Client: The target is a GGDEF domain-containing protein from Roseburia.

Target sequence: MKTDIIGRFGVLTGLYNRNSYDEWVKEKQQADGTLIVTFDLNNLKHCNDTMGHAMGDSYIKNAAEIISRVFGSHGRCYRIGGDEFCTVIQNRGGFDLEERLKELELEQQEFNQSHTIPKIQIAYGFAGFDAEKDMDFEAARSRAGVKMYEKKRALKGGGR

Starting minibinder sequence: NDLTEEEFDELAKQDLTTDEAIQLMGRRARAILKAGKGQVKKGVEKFARFLKKMKVPKTLKEAYLKYQAKRSGGDTKEFYEQTLKAIEAQ

The predicted pose of the binder on its target:
């Protein structure tokens, strides 16, 4: 693997980029039970459309900072799309997912109380890689993403 | 290494957990897309019929299709989008 810091990280967020995620998946580093947590930023398009792209970039940067603070010591955090992130956790010693998800909610609440605009709403879902039943790691990511979309719907009052 | 259409249909009729249902939808979609490259409309018909047989909530089927469409491009994206329209019309 090449040591290329610019090729591995996104400029806006400082998180691992999509290329880094894809390379990790291809290298088959997925032990059974590897956890993936996916995240999606609710209302980012609306923020861009109504408040401009500088404010949308601020939303993205602040959401990435929250995700990194909550999960970054436990696994790599990636930005895999414009409004989509994930965290991969391979070593689960000392890791408590429920506790981390509560901290994620608290961080959002504290941010939103101390900032007027933009209000951050992060939908999330998670799944553990099942080496016996999943065809590949992307199947686990898909499960996490579908559950994330159910949560995204609840935050917006149903994604209809 | 995939199942036959009959095997997929038999599994679809079982009482599946949420995780099992998502996994089965993924396997069926992958099989349809591989077999029917360039025939999106036929694939949509097959997948919509399969989803109709599944006992899981329509909202789970819709979440699955929306997420897969978002992360897909080209004919694959069209496949998921058209399938979503098909089940929403029901």
């Amino acid at each position: 693997m090449k040591t290329d810091i610019i090729g591995r990280f996104g400029v806006l967020t400082g998180l691992y980029n999509r290329n880094s995620y894809d390379e990790w998946v291809k290298e088959k580093q997925q032990a059974d039970g590897t956890l993936i947590v996916t995240f999606d930023l609710n209302n980012l398009k609306h923020c861009n459309d109504t408040m401009g792209h500088a404010m949308g970039d601020s939303y993205i940067k602040n959401a990435a900072e929250i995700i990194s603070r909550v999960f970054g010591s436990h696994g790599r955090c990636y930005r895999i799309g414009g409004d989509e992130f994930c965290t991969v956790i391979q070593n689960r010693g000392g890791f408590d997912l429920e506790e981390r998800l509560k901290e994620l909610e608290l961080e959002q609440q504290e941010f939103n109380q101390s900032h007027t605009i933009p209000k951050i709403q992060i939908a999330y879902g998670f799944a553990g890689f099942d080496a016996e039943k999943d065809m590949d790691f992307e199947a686990a990511r898909s499960r996490a993403g579908v559950k994330m979309y159910e949560k995204k719907r609840a935050l917006k009052g149903g994604g209809r | 290494n995939d199942l036959t259409e009959e095997e997929f249909d038999e599994l679809a009729k079982q009482d599946l957990t949420t995780d099992e249902a998502i996994q089965l939808m993924g396997r069926r979609a992958r099989a349809i897309l591989k077999a029917g490259k360039g025939q999106v409309k036929k694939g949509v018909e097959k997948f919509a019929r399969f989803l109709k047989k599944m006992k899981v909530p329509k909202t789970l089927k819709e979440a699955y299709l929306k997420y897969q469409a978002k992360r897909s491009g080209g004919d694959t994206k069209e496949f998921y989008e058209q399938t979503l329209k098909a089940i929403e019309a029901q």

Consultant: All structures and binding effects discussed here are computed predictions, not measurements.

Client: The first variant changes the binder's L to A at position 60 and E to H at position 88. L60 grazes target V146 and E150, while E88 has no lasting contact. Does the pair reduce the binder's hold?

Consultant: Yes, the predicted hold is reduced, so the starting design remains the parent. A60 grazes the same residues and H88 stays out of the interface, so the contacts don't explain the loss.

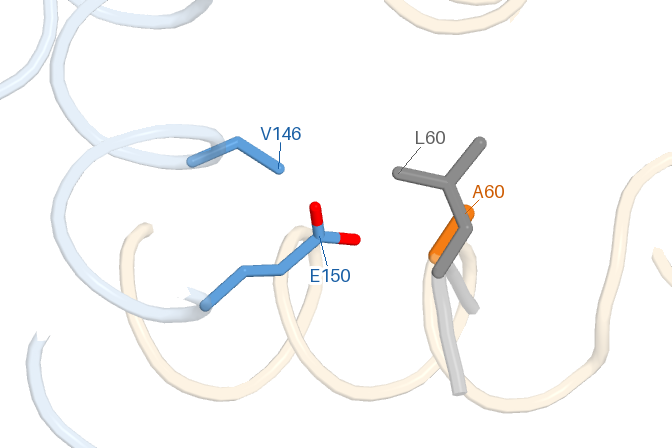
L to A at position 60 beside target V146 and E150, with the old side chain gray, the new one orange and target residues blue. Only one of the repeated predictions is pictured each time, with dashes for its possible hydrogen bonds; a bond that most other predictions lack is treated as absent in the text.

Client: Binder Y67 hydrogen-bonds to target E84 and lies against G145, V146, M148 and Y149. Does Y to N at position 67 hurt binding?

Consultant: Yes, it hurts predicted binding. N67 bonds to the backbone of target S142 but loses E84 and M148. A small amide probably covers this helix less well than an aromatic ring.

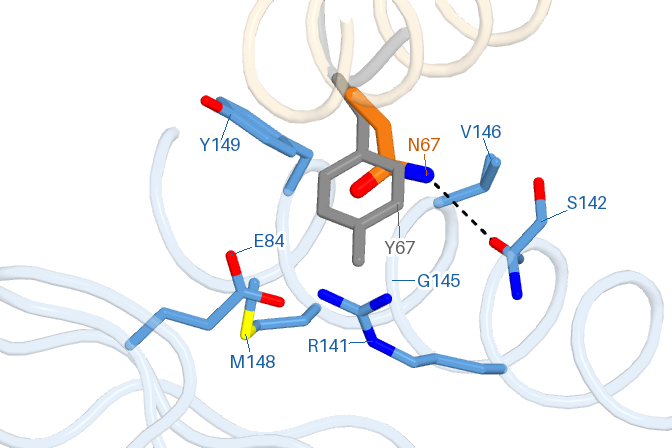
Y to N at position 67, with target E84, S142, M148 and Y149.

Client: Binder Q23 hydrogen-bonds to target D134 and touches R143; binder K70 forms salt bridges with target D40 and D83. Do Q to Y at position 23 and K to L at position 70 strengthen binding?

Consultant: No, predicted binding gets far weaker, and the binder has no reliable placement. Losing those polar partners may be responsible, but neither mutation is isolated.

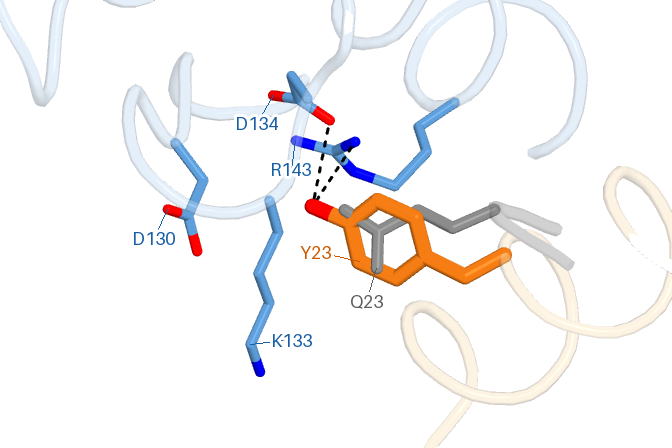
Q to Y at position 23, with target D130, K133, D134 and R143.

Client: Next come E to Y at position 62 and A to R at position 63. Binder E62 has no steady contact, and A63 only brushes target V146, Y149 and E150. Is the hold reduced?

Consultant: Yes, the predicted hold is greatly reduced, with no trustworthy bound arrangement. Arginine may not fit where alanine sits so near the target, though the tyrosine could also contribute.

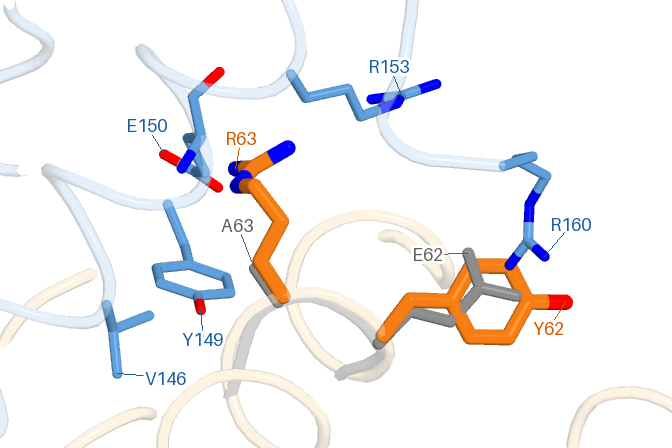
E to Y at position 62 and A to R at position 63, overlaid on the parent's pose near target Y149, E150 and R153.

Client: Binder Q68 hydrogen-bonds to target S142, and binder R71 pairs with target E138 near R141. Do Q to M at position 68 and R to D at position 71 hurt binding?

Consultant: Yes, they hurt predicted binding badly, leaving the docking uncertain. Methionine may forfeit the hydrogen bond, and aspartate may repel target E138.

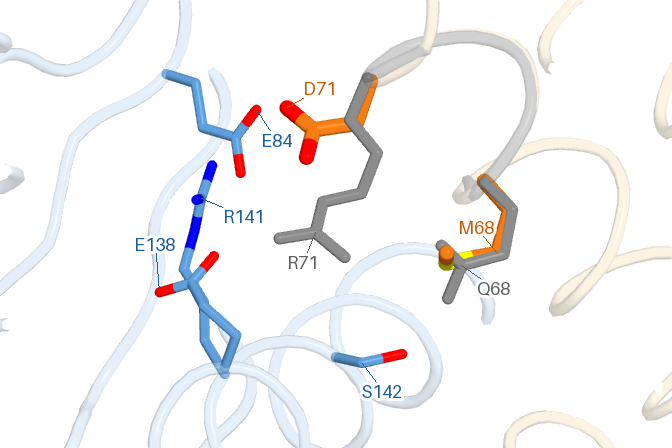
Q to M at position 68 and R to D at position 71, overlaid on the parent's pose near target E138, R141 and S142.

Client: What about G to Q at position 26 with K to I at position 66? Binder G26 has no regular partner, while K66 rests on target Y149 near the positive R160. Does this strengthen binding?

Consultant: Yes, it strengthens predicted binding, and this variant becomes the parent. I66 packs against target Y149 and R153, and binder Q26 brushes target S142. Elsewhere, binder Q23 reaches target K133 and binder R71 bonds to target S142. Removing charge repulsion may help, as may replacing a flexible glycine within a helix.

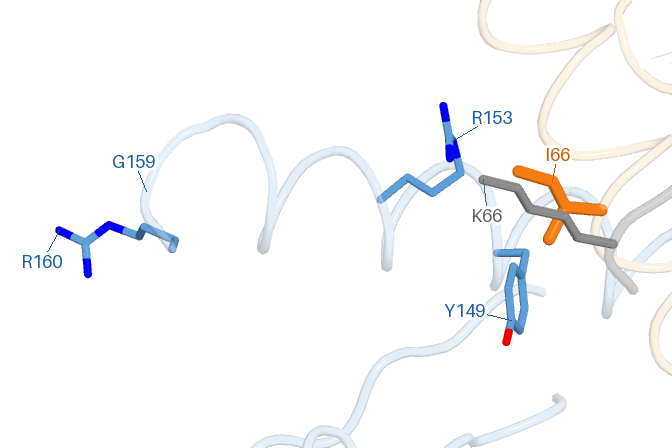
K to I at position 66, with target Y149, R153 and R160.

Client: Binder Y64 sits against target V146. Does Y to F at position 64 loosen the hold?

Consultant: No, the predicted hold becomes firmer, and the mutation is carried forward. F64 keeps that contact, and binder Q26 gains a hydrogen bond to the backbone of target A139. The hydroxyl is probably a burden beside a nonpolar valine.

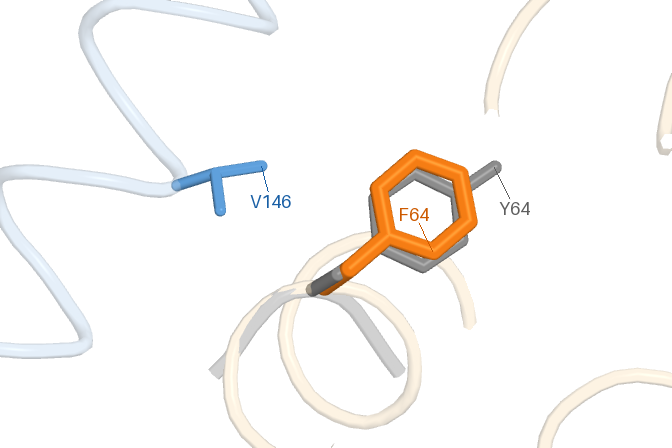
Y to F at position 64, with target V146.

Client: In this parent, L60 touches target E150 and bonds to it through the binder's backbone. Binder Y67 bonds to target E84 and covers S142, G145, V146 and Y149. Do L to H at position 60 and Y to V at position 67 hurt binding?

Consultant: Yes, predicted binding suffers greatly. H60 hardly reaches target E150, V67 loses target E84 and S142, and binder D19 and Q23 lose target R143, despite some new contacts elsewhere. The missing ring is a plausible cause, but both mutations may matter.

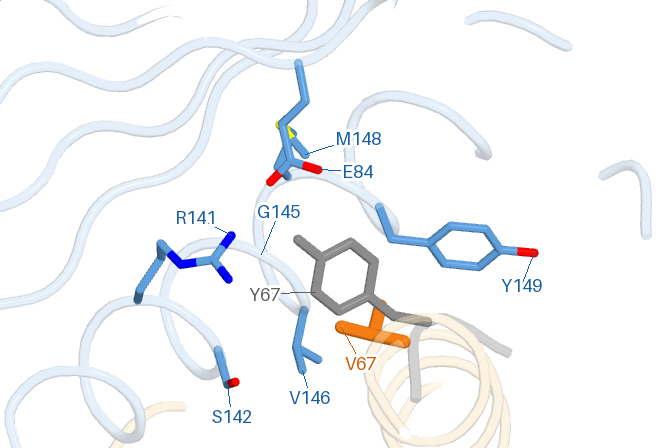
Y to V at position 67, with target E84, S142, V146 and Y149.

Client: Binder I22 nestles against target R143, V146 and K147. Does I to W at position 22 strengthen binding?

Consultant: No, predicted binding gets much weaker, and no dependable pose emerges. Tryptophan is probably too bulky for that space.

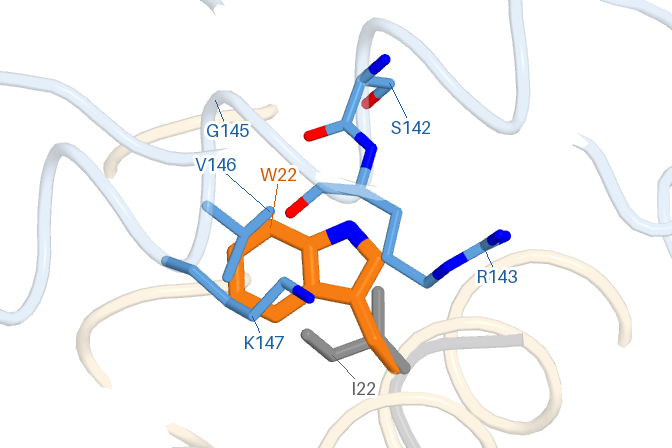
I to W at position 22, overlaid on the parent's pose near target R143, V146 and K147.

Client: Does I to D at position 22, among those same neighbours, reduce the hold?

Consultant: Yes, the predicted hold falls sharply. D22 keeps target R143 but loses V146 and K147. Despite their positive tips, arginine and lysine have hydrocarbon stems, which here seem to favor a nonpolar partner.

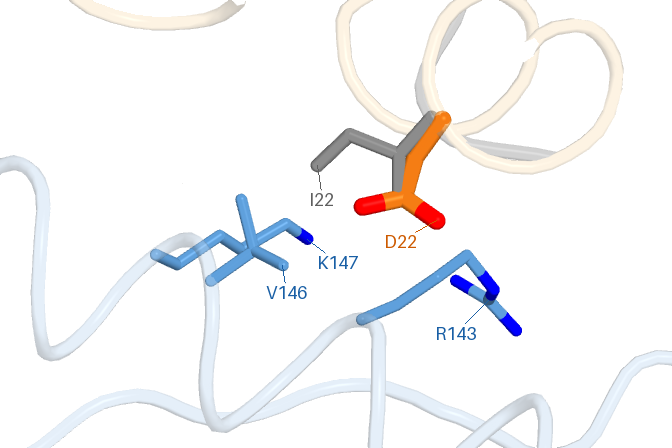
I to D at position 22, with target R143, V146 and K147.

Client: Binder I66 touches target Y149 and R153. Binder R71 pairs with target E138 and bonds to S142, close to the positive R141. Do I to E at position 66 and R to H at position 71 hurt binding?

Consultant: No, they help predicted binding, making this the new parent. E66 keeps target Y149 and forms a salt bridge with R153. H71 bonds to target E84 in place of binder Y67, and binder K70 pairs with target D83, although hydrogen bonds to target E150 disappear. Better charge matching is a likely reason, but the credit belongs to the pair.

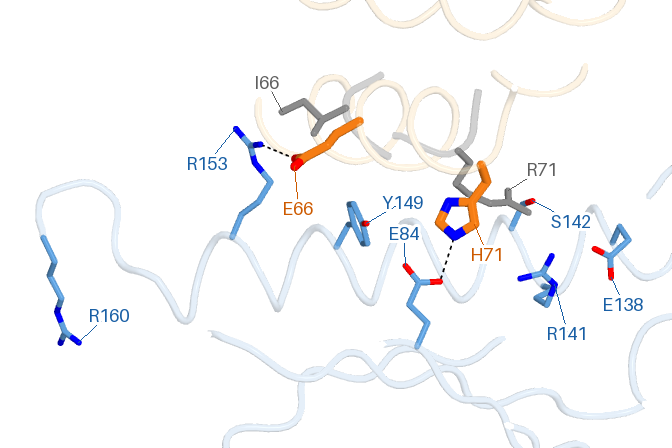
I to E at position 66 and R to H at position 71, with target E84, R141, Y149 and R153.

Client: Binder Q23 now hydrogen-bonds to target D130 and D134 and touches K133 and R143. Does Q to F at position 23 strengthen binding?

Consultant: No, predicted binding gets weaker. F23 touches the same residues without the hydrogen bonds, suggesting that this acidic loop needs a donor.

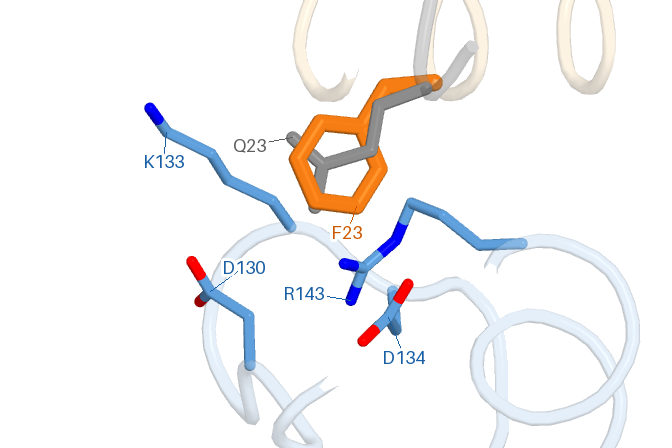
Q to F at position 23, with target D130, K133, D134 and R143.

Client: Binder Y67 still covers target S142, G145, V146 and Y149. Does Y to W at position 67 reduce the hold?

Consultant: No, the predicted hold is about the same, and the parent keeps tyrosine. W67 covers that patch, touches target E84 and bonds to S142. Either large aromatic ring appears sufficient.

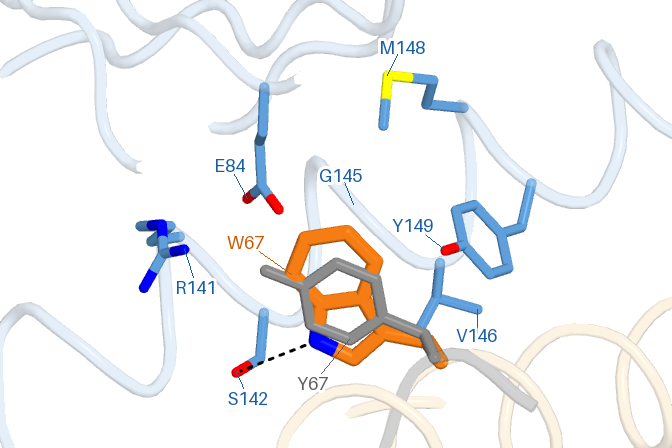
Y to W at position 67, with target E84, S142, G145, V146 and Y149.

Client: Binder I22 still lies against target R143, V146 and K147. Does I to Y at position 22 hurt binding?

Consultant: Yes, it hurts predicted binding severely. Y22 keeps those neighbours and bonds to target E150, but binder T18 loses target K147. As with tryptophan, the ring probably crowds the site.

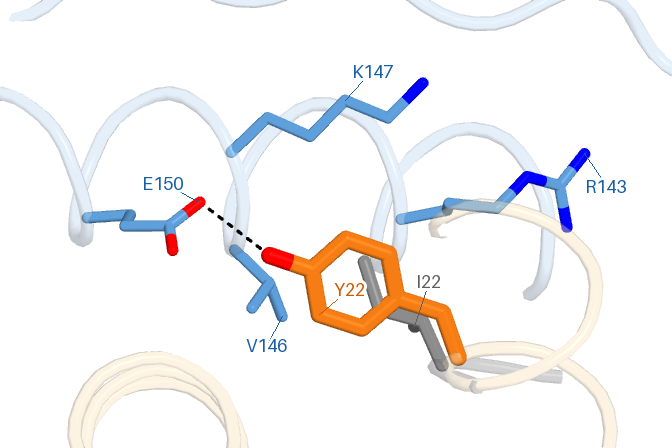
I to Y at position 22, with target R143, V146, K147 and E150.

Client: Binder E66 meets target Y149 and R153, and binder Y67 covers the target helix around G145. Do E to S at position 66 and Y to R at position 67 strengthen binding?

Consultant: No, predicted binding gets weaker. S66 trades the salt bridge to target R153 for a hydrogen bond, R67 approaches the positive target R141, and binder K70 loses its bridge to target D83. Poorer charge matching and the lost ring may both contribute.

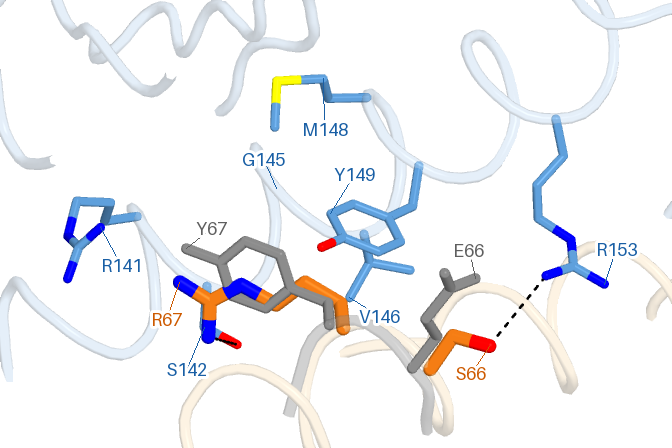
E to S at position 66 and Y to R at position 67, with target R141, Y149 and R153.

Client: Which design comes out best?

Consultant: The parent carrying Q26, F64, E66 and H71, which is predicted to bind far better than the start, with a confidently modelled interface.

Its sequence: NDLTEEEFDELAKQDLTTDEAIQLMQRRARAILKAGKGQVKKGVEKFARFLKKMKVPKTLKEAFLEYQAKHSGGDTKEFYEQTLKAIEAQ

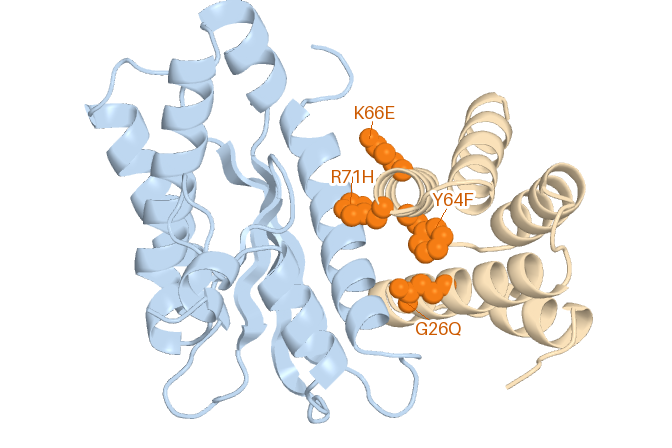
The final complex, with the target pale blue, the binder pale orange and side chains that differ from the start as orange spheres.

Client: What does this target want from a binder?

Consultant: The predictions favor nonpolar packing around target V146, supplied by the binder's compact I22, F64 and a large aromatic at position 67. Around that, they favor a hydrogen-bond donor at position 23 for target D130 and D134, and binder E66 with H71, facing target R153 and E84. The best model also pairs binder D19 with target R143 and K147, and binder K70 with target D83. The predictions disfavor large rings or an acid at position 22, phenylalanine at 23, losing the ring at 67 and, less certainly, bulk at 63 or an acid at 71.